The target is the DUF5071 domain-containing protein from Neisseria.

Target sequence: MFKDELNEFIRLISDPESELDEWYLSDFKDEHIWKMQSYEAFSCLREAVPYLFAYPRYGYELLEIISALKETSDTTELFYEPGIVPLLIDLYKEDSYLINMVKRIFNCRYGKLSLSG

Starting minibinder sequence: MTVEEIEARFARVRERHPDRYPAGVTAFELIAAAYDRGDVDIFRKLSRAHGVSLDDVRAYRESQ

Every structure and effect described here is computed rather than measured, and rests on a model's assessment of the interface.

The first variant carries R12P, in the binder's first helix, and is expected to be a weaker binder than the starting design. R12 lies against target E19 and forms a salt bridge with it. Proline removes the charge and tends to break helices, and either change could explain why the variant cannot be placed reliably on the target.

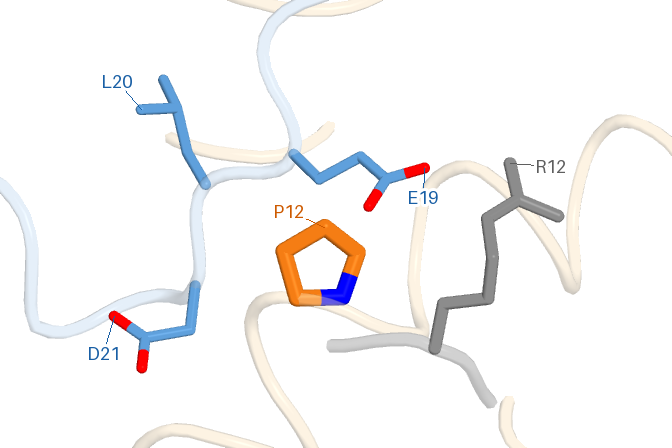
R12P, overlaid on the earlier design's pose near target E19, L20 and D21, with the old side chain gray, the new one orange and target residues blue. In every panel, a dashed line is a polar contact in that particular model; some don't hold up in repeat predictions, and the text doesn't count them.

A49L, in the third helix, is predicted to be harmful. The alanine's methyl group rests against target L20 and D21, whereas with leucine no dependable binding mode emerges. The helix probably lies too close to this target loop to admit a larger side chain.

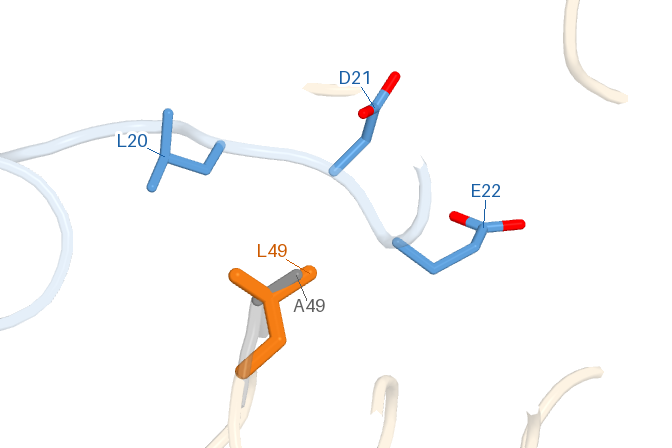
A49L beside target L20, D21 and E22.

With Y21I, in the loop after the first helix, the modelled interaction gets weaker. The tyrosine covers target D21, E22 and W23 and hydrogen bonds to E22. Isoleucine has neither the flat ring nor the hydroxyl to reproduce this, and its own contacts are uncertain.

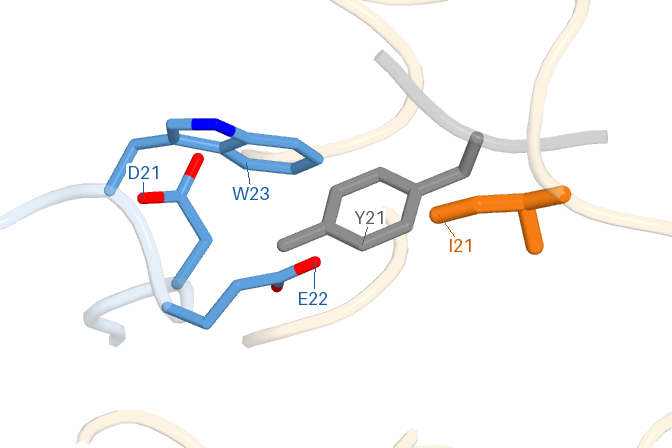
Y21I, overlaid on the earlier pose, with target D21, E22 and W23.

Combining V13R in the first helix with D41Y in the third is expected to reduce affinity. V13 touches target E19, L20 and D21, while D41 hydrogen bonds to target Y97. Both replacements are bulkier and may crowd the interface, but the complex is poorly defined and neither can be singled out.

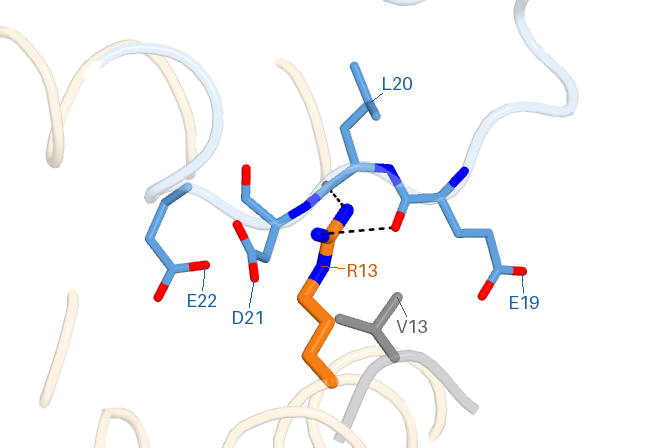
V13R near target E19, L20, D21 and E22.

The third-helix pair R48H and A49M is predicted to be harmful. R48 reaches across target Y24 and Y58, forms a salt bridge with E61 and hydrogen bonds to the backbone of R57. Histidine is shorter and mostly neutral, and methionine again puts bulk at binder position 49. Either could account for the lack of a convincing bound arrangement.

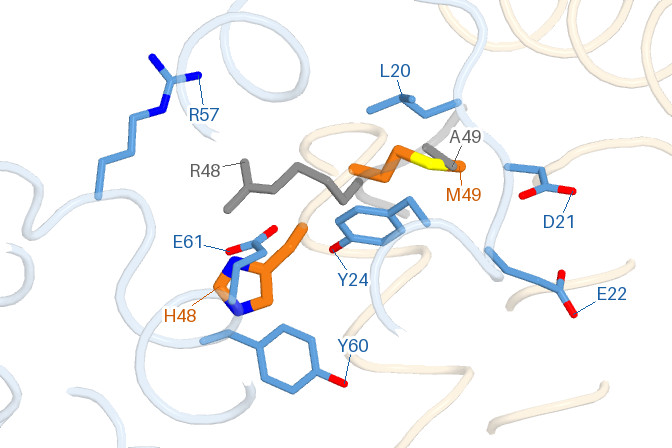
R48H and A49M with target L20, D21, E22, Y24, R57, Y60 and E61.

The loop variant Y21N is expected to be a weaker binder. Asparagine can form hydrogen bonds, yet the variant finds no settled position. Taken with Y21I, this suggests that neither polarity nor hydrophobicity alone replaces the tyrosine against target E22 and W23.

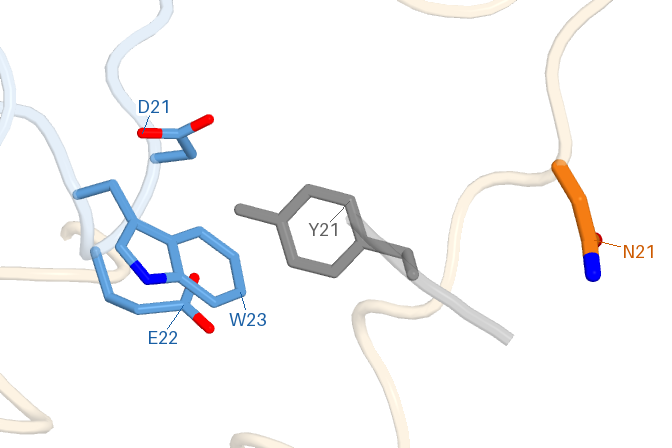
Y21N, overlaid on the earlier pose, with target D21, E22 and W23.

Together, K45I and H50F in the third helix are expected to enhance affinity, and this variant replaces the starting design as the running best. K45 lies against target E22, Y24 and Y60, and isoleucine keeps the first two contacts. Binder position 50 only grazes the target before and after. Nearby, binder D41 gains contact with target Y60, and binder A49 with target Y24. A compact hydrophobic residue at 45 may suit these aromatic surroundings, though the two mutations' contributions cannot be separated.

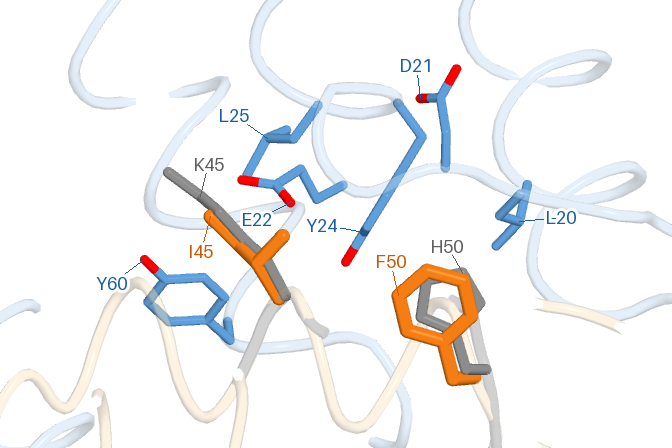
K45I and H50F with target L20, D21, E22, Y24, L25 and Y60.

When V40M is added to the third helix, the modelled interaction gets weaker. Both side chains touch target Y97, so the local contact does not explain the result. Farther away, binder R20 gains a salt bridge to target E22, but binder R16 loses its bonds to target E19 and binder V13 leaves target D21. The longer residue may shift how the binder sits.

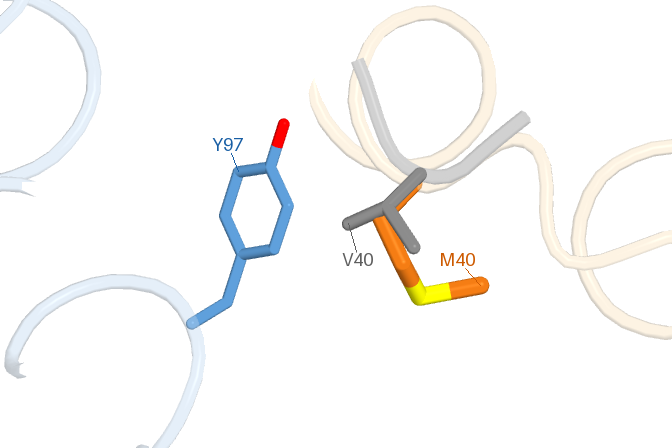
V40M beside target Y97.

At the next position, D41E is predicted to be harmful. In the running best, the aspartate nestles against target Y60 and Y97 and hydrogen bonds to both. Glutamate keeps only the bond to Y97 and remains near the like charge of target E64. One extra methylene apparently spoils the fit.

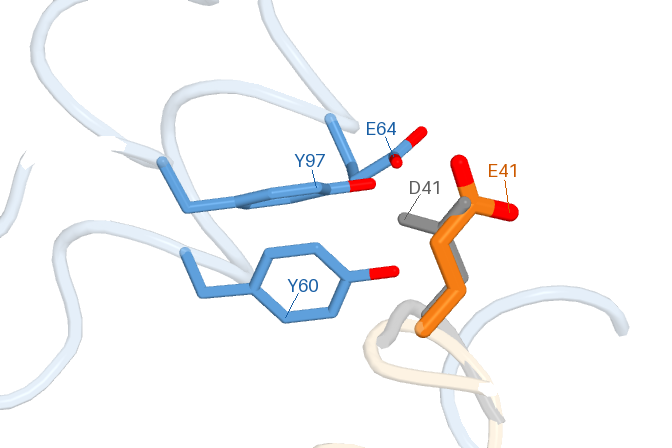
D41E with target Y60, E64 and Y97.

R44D, a turn along the helix, is expected to reduce affinity sharply. The arginine lies along target Y60 and Y97 and pairs with D95. Aspartate lacks that reach and would bring a negative charge toward an acidic partner, which plausibly explains why no reliable complex is obtained.

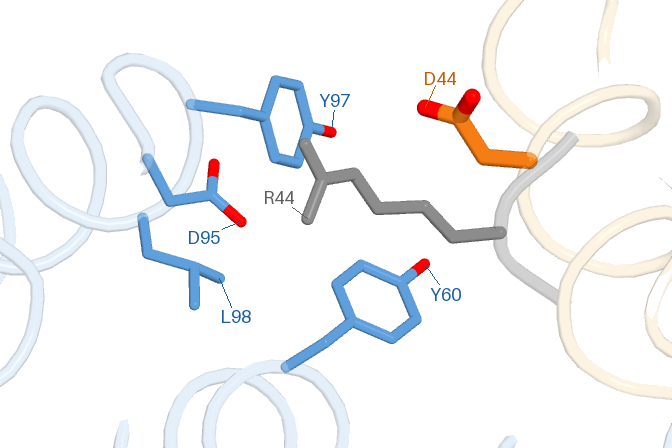
R44D with target Y60, D95, Y97 and L98.

I42R, also in the third helix, is expected to give a much stronger binder and becomes the running best. Isoleucine makes no lasting contact with the target, whereas arginine forms a salt bridge with target E22. Binder I45 also gains contacts with target L25 and Y60, although binder H17 loses one with target D21. The long cationic side chain seems to turn an unused position into an anchor.

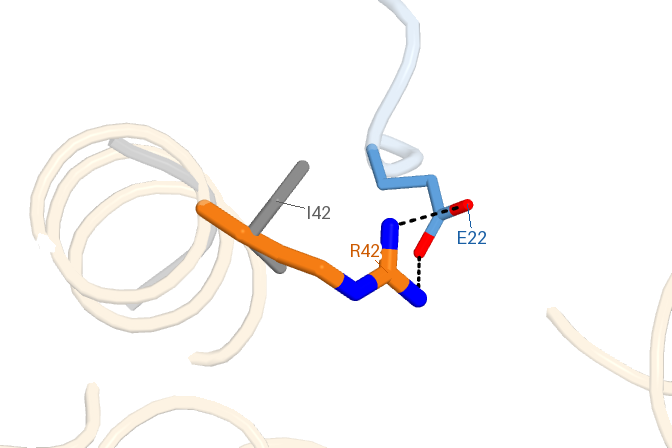
I42R beside target E22.

With R16N in the first helix and R42V in the third, the modelled interaction gets much weaker. The mutations remove two salt bridges, to target E19 and E22, along with a hydrogen bond to the E19 backbone, and the binder's placement becomes uncertain. Short neutral residues probably cannot stand in for these arginines, but each mutation's share is unknown.

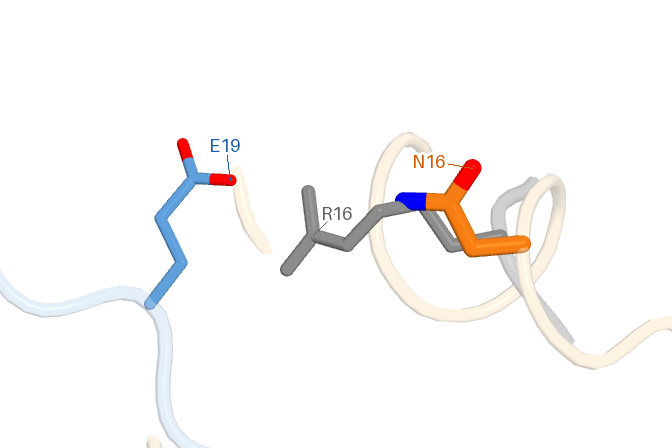
R16N beside target E19.

The charge reversal R12E is expected to reduce affinity. The salt bridge to target E19 disappears, and the glutamate finds no stable partner. Target E22 gains a hydrogen bond from binder Y21 but loses contact with binder L46. Since glutamate suits helices, unlike the earlier proline, the arginine side chain itself appears to matter.

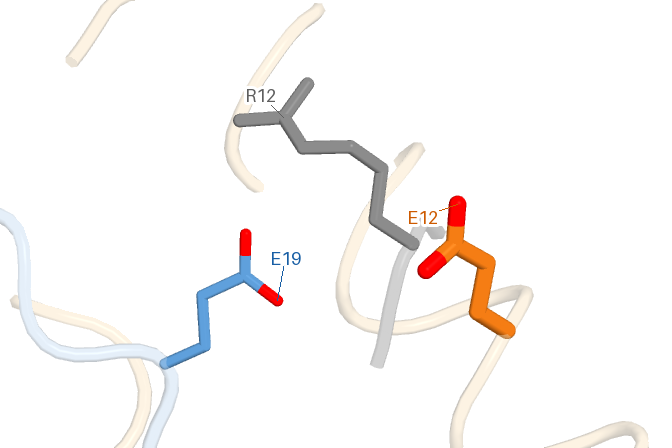
R12E beside target E19.

R42M is predicted to be harmful. Methionine is long and flexible but uncharged, so the salt bridge to target E22 goes, as do the contacts of binder I45 with target L25 and Y60. This reverses the contacts gained with I42R and suggests that length without charge is not enough.

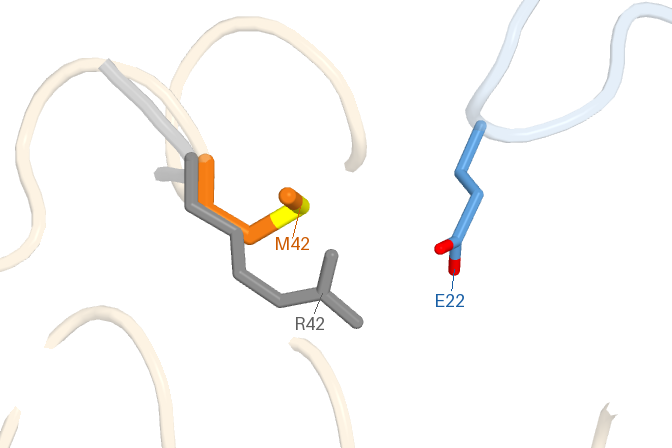
R42M beside target E22.

E15A, in the first helix, is predicted to be helpful and is carried into the running best. Neither residue touches the target consistently, although binder Y21 regains its hydrogen bond to target E22. Direct contacts do not explain the gain. Alanine may stabilize the helix, or removing a negative charge may ease repulsion from the acidic site.

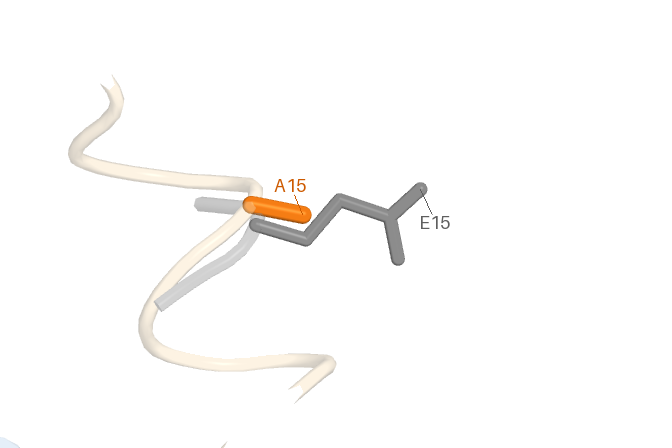
E15A, with no target residue close enough to be drawn.

The variant R48E is expected to be a much weaker binder. The arginine's contacts with target Y24, R57, Y58 and E61 give way to contact with Y60, and the salt bridge to E61 becomes a meeting of like charges. The disturbance seems to spread, as binder V40 leaves target Y97 and binder D41 loses its hydrogen bond to target Y60.

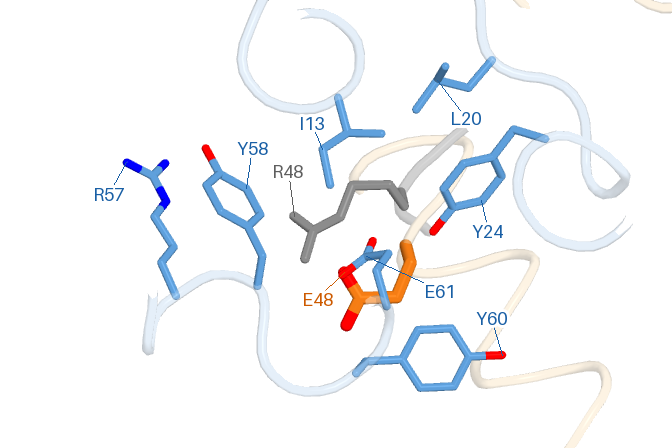
R48E with target I13, L20, Y24, R57, Y58, Y60 and E61.

At the same position, R48V is expected to reduce affinity greatly. Valine touches only target Y60, and binder D41 again loses its hydrogen bond to that residue. Because a neutral replacement is also so costly, the loss of the arginine's reach and polar bonds is a likelier common cause than repulsion alone.

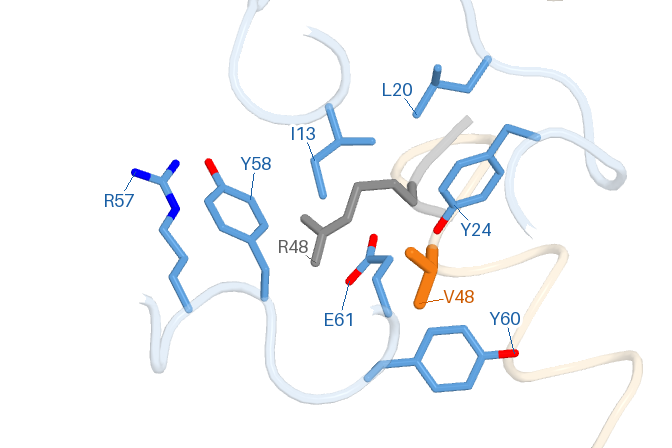
R48V with target I13, L20, Y24, R57, Y58, Y60 and E61.

When V40W and D41M are made together, the modelled interaction gets far weaker. Tryptophan does not keep the valine's contact with target Y97, and methionine touches target Y60 without the aspartate's two hydrogen bonds. Binder I45 also loses target Y24 and L25. The helix may be displaced, though neither mutation can be blamed individually.

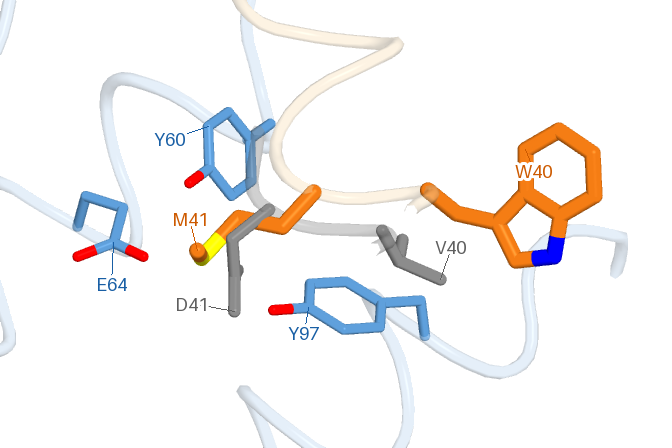
V40W and D41M with target Y60, E64 and Y97.

R42P is predicted to be very harmful. It removes the salt bridge to target E22 and leaves no well-defined complex. The penalty is larger than with methionine, probably because proline also distorts the helix that supplies much of the interface.

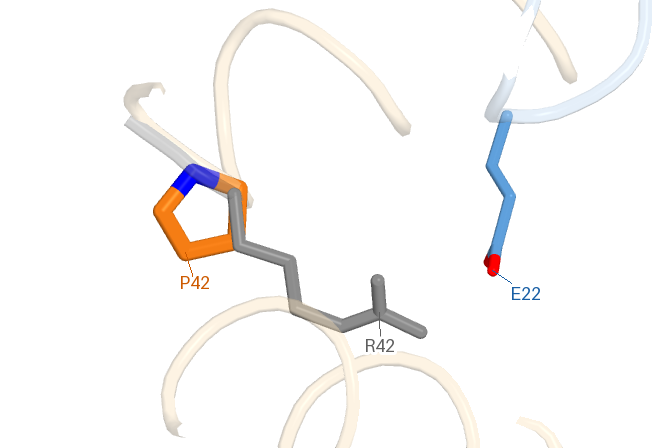
R42P beside target E22.

The best design overall carries E15A, I42R, K45I and H50F. Its interface is modelled with confidence, and it is expected to be a much stronger binder than the starting design.

Final sequence: MTVEEIEARFARVRARHPDRYPAGVTAFELIAAAYDRGDVDRFRILSRAFGVSLDDVRAYRESQ

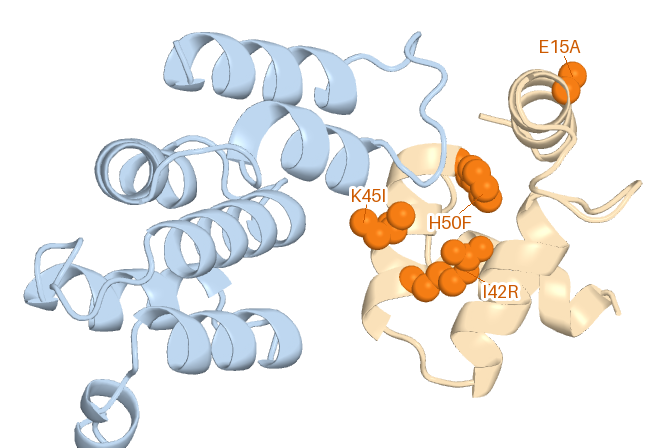
The final complex, with the target pale blue, the binder pale orange and the side chains that differ from the start as orange spheres.

The predictions favor a binder that meets this acidic, tyrosine-rich site with long, positively charged side chains. On the third helix, R42, R44 and R48 pair with target E22, D95 and E61 respectively, and R44 and R48 also lie against tyrosine rings. On the first helix, R12 and R16 share target E19, and alanine is preferred to glutamate at position 15, outside the contact surface.

Between these charges, the predictions favor a close fit: binder Y21 against target E22 and W23, a compact V40 on target Y97, a short D41 bonding to target Y60 and Y97, and a small A49 near target L20 and Y24. Hydrophobic I45 fits among target Y24, L25 and Y60, though its predicted benefit is seen only together with F50. They disfavor removing or reversing the interface arginines' charges, enlarging positions 40, 41 or 49, replacing the ring of Y21, and putting proline into either contacting helix.